# Substitutions in a minibinder against a Photobacterium DksA-type zinc finger protein

The starting design was a helical minibinder of 93 residues, which sat against a DksA-type zinc finger protein from Photobacterium mainly through its second and third helices.

Starting binder: PSPEEVKASLSPEEAEQVRQSFNIIAALAKKKPEALLASAERRREEMFRILAEEGAEALYDFKMDQLESPEMGLSPEELAEVKAEVDELAAEQ

Target: MTTSDKLYDQLQQRLEQEHGMLSRELKHEMLLNTLVPSATAIENAELSELIVMAKSSFIPNLFDLAARMERVDAAVCSVKLGMYGLCVDCEEEIALEDLEQDPAQPRCSSCREHSRYHHDS

Structure prediction before any mutation:
Amino acid sequence: MTTSDKLYDQLQQRLEQEHGMLSRELKHEMLLNTLVPSATAIENAELSELIVMAKSSFIPNLFDLAARMERVDAAVCSVKLGMYGLCVDCEEEIALEDLEQDPAQPRCSSCREHSRYHHDS
Amino acid sequence: PSPEEVKASLSPEEAEQVRQSFNIIAALAKKKPEALLASAERRREEMFRILAEEGAEALYDFKMDQLESPEMGLSPEELAEVKAEVDELAAEQ
């Protein structure tokens, strides 16, 4: 196993660990922090539905948690599709340094900078 | 007021009506997730304000108006299905 392959395996392990942790945390926080929760709706929901419910709730803490969960879930899907580490906008490789800082990073530095400049103008 | 103060002030009937507003969100998340999300940021603080200042019935009316709005893109059949899901969620309590 090469050093590069070993690093990619470690990134994928971190990603899967975070995915599991966030999935449990999102459901737990929805049950605790929804003002008057429908426990049945929360417990029966698939992950994609939980993310949408949390992003649509009036509890701001849940929005940020759901947004992170959504980004991590998309990265896990990219691993399954054999596309992990490719920018979602341009399909160029994301720098390994960026993935080491955030295994769920969806965009290369170029596309992140282009979006910032476009927004500022 | 704080979310804790609002929650403590709800009668059992008001609490059930707030739960029904959540059930509308849950049913829409299943049927029309993208349409629900399109307005979520703008509606998030408004929902809490309506509950706190206007009450549980006003919040329910606000969510029912969203459910029935053209922006959700629900056909009459789909609208009936969402309403049935809301009723089913209430019964499973």
């Amino acid at each position: 196993m090469t050093t590069s392959d070993k690093l990619y395996d470690q990134l994928q392990q971190r990603l899967e660990q975070e995915h599991g942790m966030l999935s449990r945390e999102l459901k737990h926080e929805m049950l605790l922090n929804t003002l008057v929760p429908s426990a049945t709706a929360i417990e029966n929901a698939e992950l994609s539905e939980l993310i949408v419910m949390a992003k649509s709730s009036f509890i701001p803490n849940l929005f940020d948690l759901a947004a992170r969960m959504e980004r991590v879930d998309a990265a896990v899907c990219s691993v399954k599709l054999g596309m992990y580490g490719l920018c979602v906008d341009c399909e160029e490789e994301i720098a390994l340094e960026d993935l080491e800082q955030d295994p769920a990073q969806p965009r290369c530095s170029s596309c992140r900078e282009h979006s910032r400049y476009h927004h500022d103008s | 007021p704080s979310p804790e103060e609002v929650k403590a002030s709800l009668s059992p009937e008001e609490a059930e009506q707030v739960r029904q507003s959540f059930n509308i969100i849950a049913a829409l998340a299943k049927k029309k997730p993208e349409a629900l999300l399109a307005s979520a940021e703008r509606r998030r603080e408004e929902m809490f304000r309506i509950l706190a200042e206007e009450g549980a019935e006003a919040l329910y009316d606000f969510k029912m108006d969203q459910l029935e709005s053209p922006e959700m893109g629900l056909s009459p059949e789909e609208l009936a299905e969402v309403k049935a899901e809301v009723d089913e969620l209430a019964a499973e309590q």

Binder helix 2 ran from the target loop at T34 to S38 across to the target helix bearing E49, V52 and M53. Binder helix 3 followed the target from V52 to F58, and the binder's C-terminal end reached target S38, T40 and A41.

All structures and binding outcomes here were computed, not measured. Each step made substitutions in the template, meaning the best design up to that point, and substitutions always refer to the binder.

## 1. P3I+I25Q+P33F

If P3I+I25Q+P33F was made, the binder was predicted to bind far worse. Binder I25 had rested against target M53 and S56, and P33 against target V52, while P3 had no lasting contact. The variant could not be placed reliably. A polar group beside M53 or the loss of a helix-starting proline might have been responsible, but neither was tested alone.

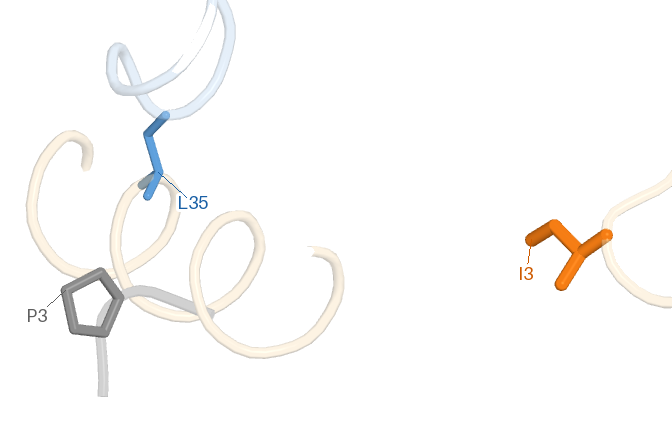
P3I overlaid on the earlier pose near target L35, with the old side chain gray, the new one orange and the target residue blue. In every panel, a dashed line is a polar contact in that particular model; the text counts only contacts that most of the models share.

## 2. K7L+P33E+Q93N

For the modelled complex, K7L+P33E+Q93N was a strongly affinity-reducing change. In the template, K7 touched target L35, P33 touched target V52, and Q93 hydrogen-bonded to target S38. No dependable binding mode emerged. Replacing P33 was common to both steps so far, which suggested a role for the proline without proving one. The starting design remained the template.

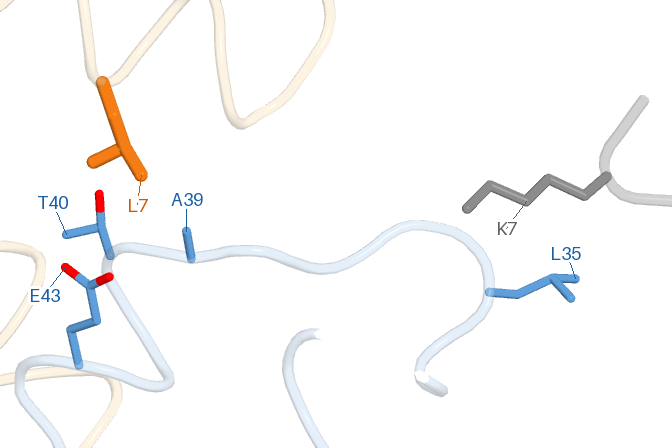
K7L overlaid on the earlier pose, with target L35, A39, T40 and E43.

## 3. F22A+N23R+A26F

With F22A+N23R+A26F, the binder appeared in the prediction to bind more tightly, and this variant became the template. Binder F22 had contacted target M30, T34, S38, I42 and M53, whereas the small A22 lay against target V36 and P37. The new F26 kept its position's contact with target M53 and added P37, A41 and A45. Binder R23 exchanged the asparagine's hydrogen bond to target S38 for one to the backbone of P37, and binder R19 left target V36.

In effect, the aromatic ring moved one helical turn, and all three positions gathered around target P37. That may have suited the loop better, although this step could not apportion the credit.

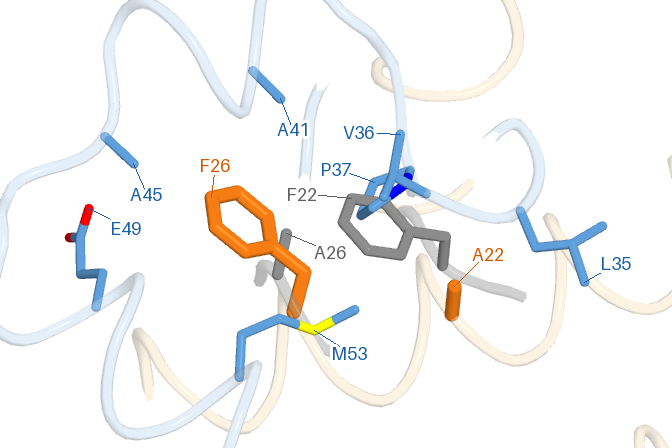
F22A and A26F, with target residues including V36, P37, A41, A45 and M53.

## 4. P33W+L36Y+E92L

The P33W+L36Y+E92L variant was expected to bind much more weakly than the template. Binder P33 and L36 had met target V52 and S56 respectively, and E92 had hydrogen-bonded to target S38. Leucine's side chain cannot make that bond, and two new rings may have crowded helix 3, but the variant's placement was too uncertain to tell.

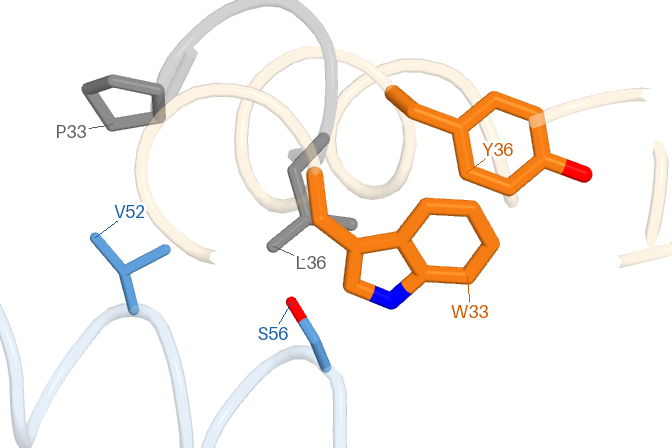
P33W and L36Y overlaid on the earlier pose, with target V52 and S56.

## 5. F26P+A29S+E92N

Following F26P+A29S+E92N, predicted binding was greatly reduced. The substitutions removed the ring lying between target P37 and M53, put a hydroxyl beside target V52, and shortened the partner of target S38. There was no trustworthy pose to inspect. Proline within helix 2 was a plausible cause, since it interrupts a helix's backbone hydrogen bonds.

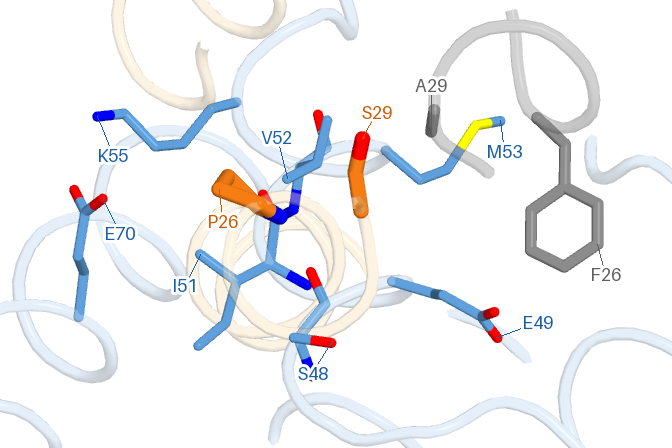
F26P and A29S overlaid on the earlier pose, with target residues including E49, V52 and M53.

## 6. E92Q

If E92Q was made, the binder was predicted to bind about equally well. Glutamine kept the hydrogen bond to target S38, which suggested that this contact needed a polar group but no charge. Binder V18 also reached target F58, to no evident benefit, and the template kept E92.

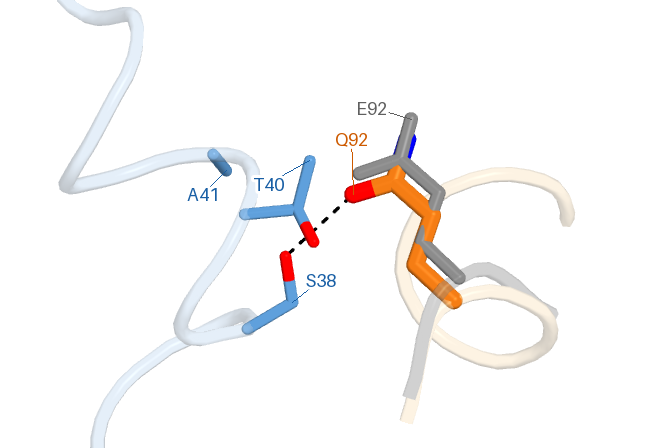
E92Q, with target S38, T40 and A41.

## 7. A40R

In the computed complex, A40R was an affinity-reducing change. Binder A40 had only grazed target K55 and S56, while arginine lay directly against K55. Bringing two positive side chains together, in a space that alanine had fitted, probably cost more than the added contact returned.

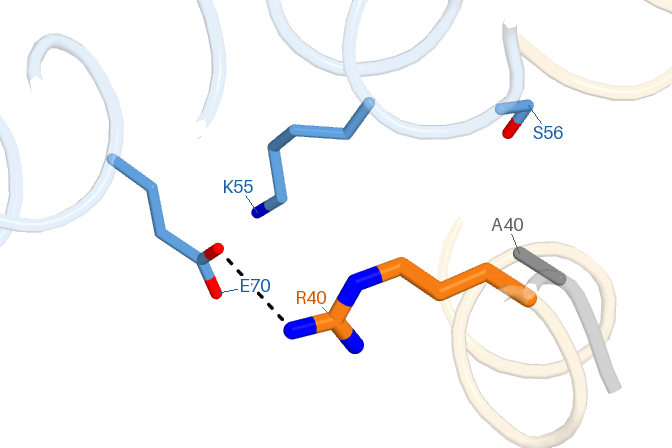
A40R, with target K55, S56 and E70.

## 8. R23N

With R23N, the modelled binder appeared to bind less tightly. Restoring the original asparagine removed the hydrogen bond to the backbone of target P37 and left only a glancing touch there. Among other shifts, binder M47 lost target F58. This reversal supported a contribution from R23 in step 3, probably because arginine was long enough to reach the loop backbone.

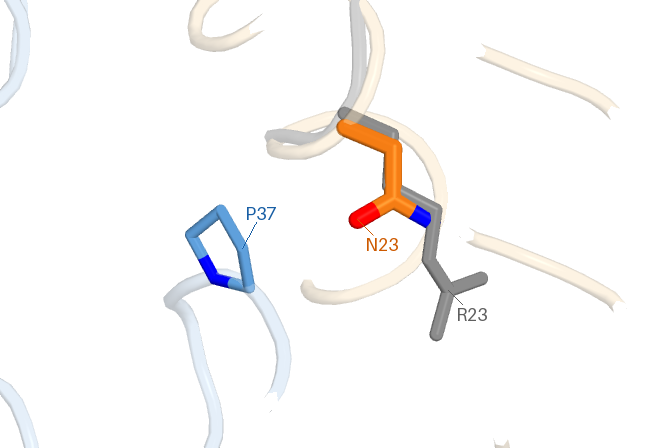
R23N beside target P37.

## 9. L36M

The L36M variant was expected to bind more tightly than the template, and it was carried forward as the new one. Leucine had contacted target S56, whereas methionine settled against target V52. A flexible, unbranched chain may have fitted that nonpolar surface more easily.

Elsewhere, binder I25 gained target S56, binder A15 replaced L10 against target L35, and binder P3 moved from target P60 to F58. Binder R19 lost a hydrogen bond to the backbone of target T34. The benefit therefore need not have been purely local.

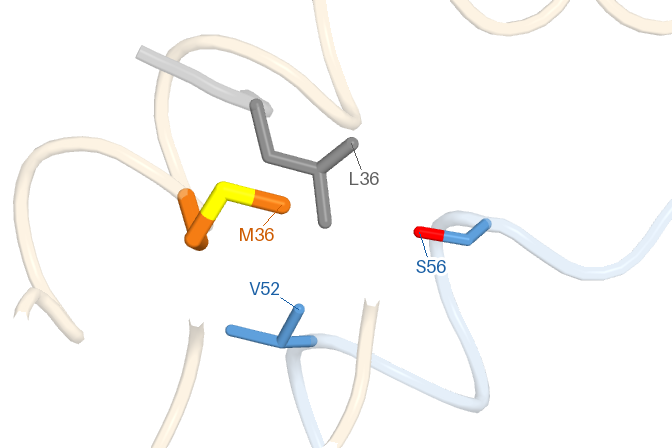
L36M, with target V52 and S56.

## 10. A15I+R19E+A22Y

Following A15I+R19E+A22Y, computed binding fell sharply. Binder A15 and R19 had both lain against target L35, and A22 against target P37. The variant had no well-defined position on the target. Enlarging two alanines while reversing a charge may have left the target loop no suitable place to rest.

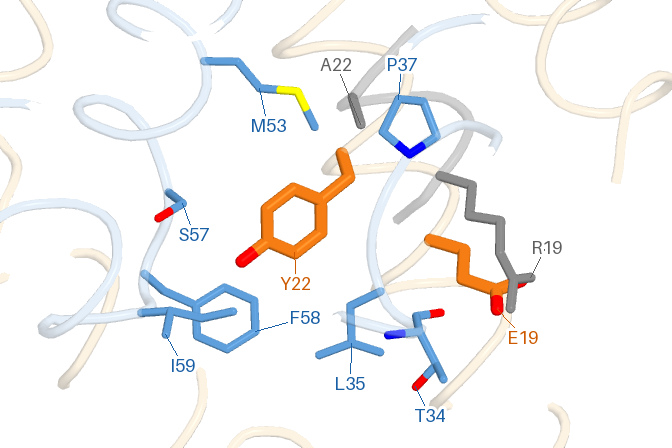
A22Y and R19E, with target residues including T34, L35, P37, M53 and F58.

## 11. R19F

If R19F was made, the binder was predicted to bind much worse. Phenylalanine still touched target L35, but binder A15 lost that residue, binder R23 lost its hydrogen bond to the backbone of target P37, and binder L37 left target E70. Although a ring beside a leucine was chemically reasonable, it seemed to disturb how the loop sat.

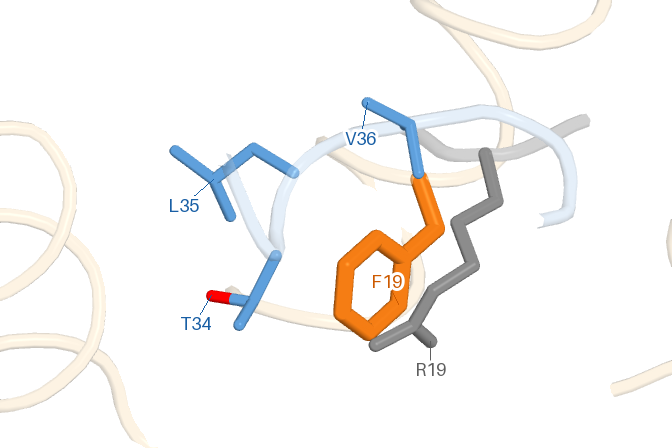
R19F, with target T34, L35 and V36.

## 12. L37M

For the predicted complex, L37M was a change that greatly reduced affinity. Methionine retained leucine's contacts with target V52 and E70 and added S48 and I51. Alongside gains near the binder's N-terminus, however, binder A40 lost target S56, E41 lost its packing against target K55, and A15 lost target L35. The longer chain may have displaced helix 3, though the contacts did not fully explain so large a drop.

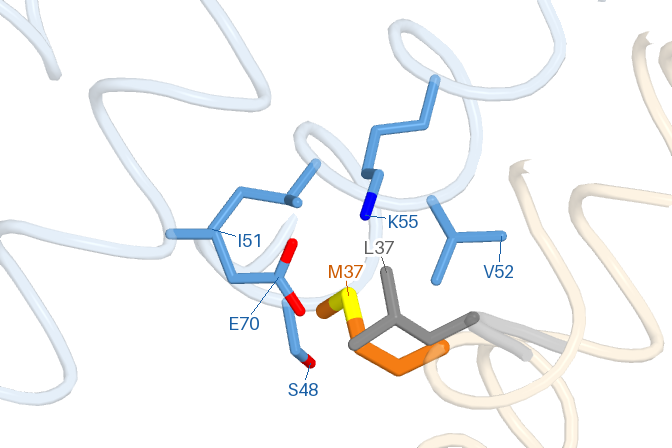
L37M, with target S48, I51, V52, K55 and E70.

## 13. F26G

With F26G, the binder appeared in the model to bind about as tightly as before. The ring had spanned target P37, A41, A45, E49 and M53, while glycine merely brushed M53. The salt bridge from binder K30 to target E49 also disappeared.

Compensation may have come from binder R19 bonding to the backbone of target T34 and binder A22 reaching target V36. Despite its broad contact, the ring seemed dispensable, but the template kept F26.

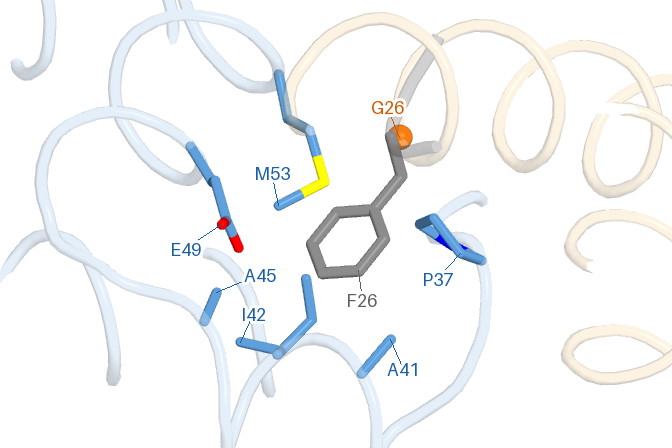
F26G, with target P37, A41, I42, A45, E49 and M53.

## 14. M36Y

One would have expected M36Y, from its modelled complex, to bind more weakly than the template. Tyrosine still met target V52, but binder A29 lost target E49 and binder L37 lost target E70, among other rearrangements. Methionine had now outperformed both leucine and tyrosine, consistent with a site that preferred a slender, adaptable side chain.

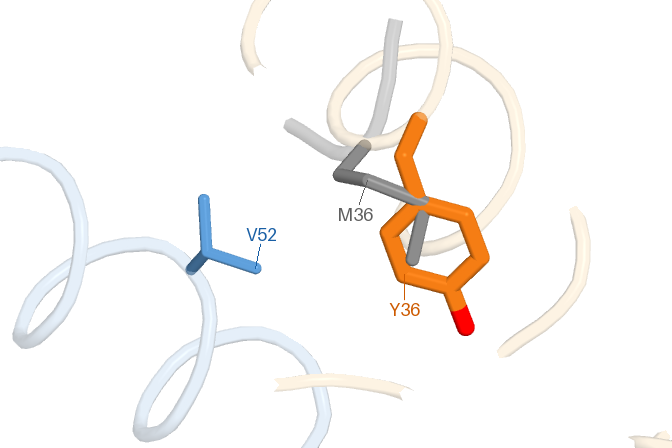
M36Y beside target V52.

## 15. F26A+M47F+E92Q

Following F26A+M47F+E92Q, predicted binding was essentially unaltered. Binder A26 retained only target P37 and M53, and F47 kept target F58 while giving up S56. Binder Q92 held the hydrogen bond to target S38, added one to the backbone of A41 and touched T40. Gains and losses may have cancelled, or each may have mattered little. None of the three was carried forward.

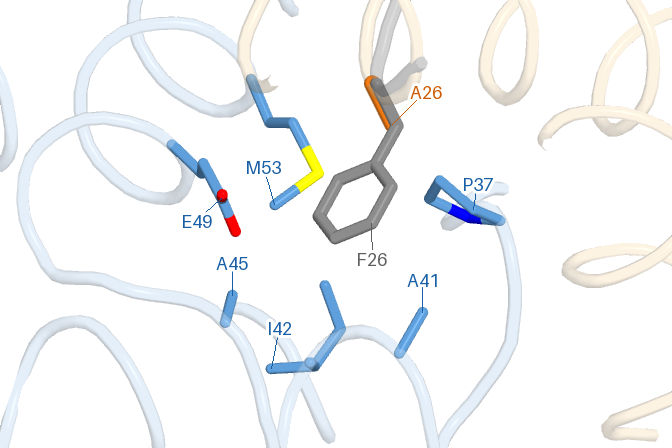
F26A, with target P37, A41, I42, A45, E49 and M53.

## 16. R23E

If R23E was made, the binder was expected to bind far worse. Glutamate stayed against target P37 but hydrogen-bonded to the backbone of S38 instead. Binder P3, A15 and I25 lost target F58, L35 and S56 respectively. Unlike arginine, a carboxylate cannot donate a hydrogen bond to a backbone carbonyl, so the new bond may have required a less favorable loop position.

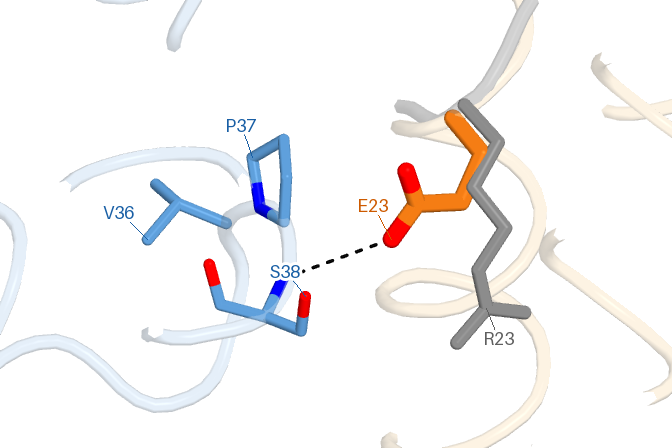
R23E, with target V36, P37 and S38.

## 17. A15L+F26A+F48L

As modelled, A15L+F26A+F48L was a severely affinity-reducing change. Binder A15 had touched target L35, F26 the target patch around M53, and F48 target F58. The variant's own contacts could not be assigned with confidence. Because F26A had been tolerated in step 15, suspicion fell on added bulk at position 15 or the lost ring at 48.

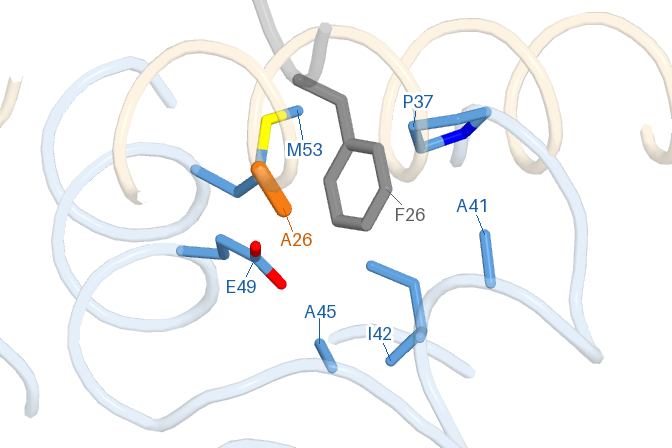
F26A overlaid on the earlier pose, with target P37, A41, I42, A45, E49 and M53.

## 18. L89V

With L89V, the binder appeared in the prediction to bind much less tightly. Leucine had reached from helix 5 to target P37, whereas the shorter valine made no consistent contact. Binder I25 and A40 also lost target S56, and A15 lost target L35. Reduced reach was a likely cause, and valine's poorer fit to helices may have contributed.

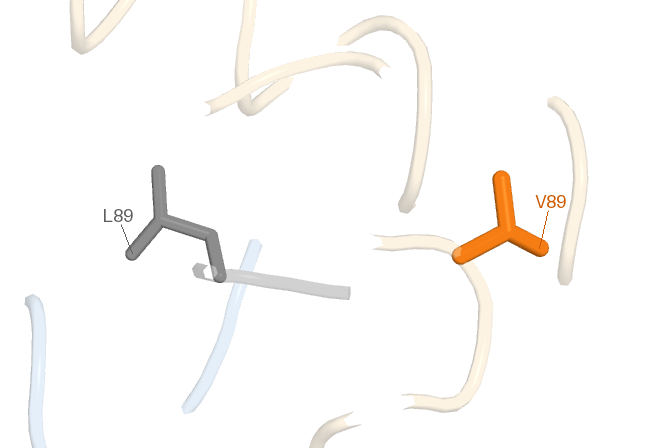
L89V, with the old binder overlaid on the new pose and no target residue near enough to draw.

## The best design and what the target favored

The best design was the template from step 9, carrying F22A+N23R+A26F+L36M. It was predicted to bind far better than the starting design, and its interface was modelled with confidence.

Final binder: PSPEEVKASLSPEEAEQVRQSARIIFALAKKKPEAMLASAERRREEMFRILAEEGAEALYDFKMDQLESPEMGLSPEELAEVKAEVDELAAEQ

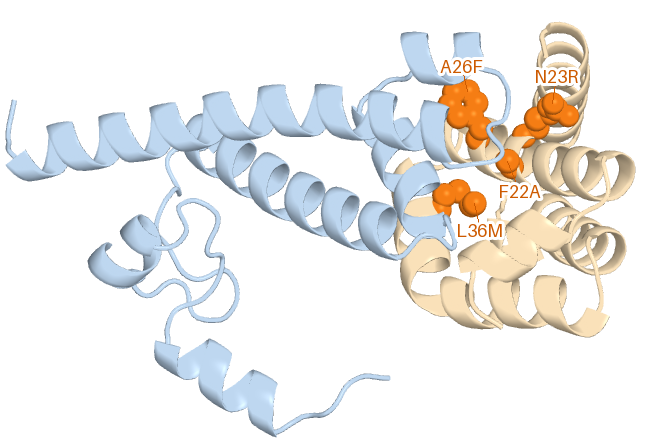
The final complex, with the target pale blue, the binder pale orange and the side chains that differ from the start as orange spheres.

The predictions favored a binder that closely held the target loop from L35 to S38. The clearest requirements were arginine at binder position 23, bonding to the backbone of target P37, and leucine at 89, reaching the same proline. Binder R19 was preferred to phenylalanine beside target L35. Alanines at binder positions 15 and 22 seemed suitable, although larger residues were compared only in combinations. Either glutamate or glutamine at 92 served as a partner for target S38.

Along the target helix, the predictions favored flexible methionine at binder position 36 and leucine at 37, both against target V52, with alanine at 40 beside target K55. Binder K30 and E41 formed salt bridges with target E49 and K55, and binder M47, F48 and L51 surrounded target F58, though none of these was tested alone. Binder position 26 tolerated even glycine.

The changes to avoid were a shorter or acidic residue at 23, a ring at 19 or 36, methionine at 37, arginine at 40 and valine at 89. Replacing binder P33 or putting proline inside helix 2 also looked risky, on the evidence of combined substitutions only. Overall, the predictions favored side chains that fitted without unseating their neighbors over those that simply touched more of the target.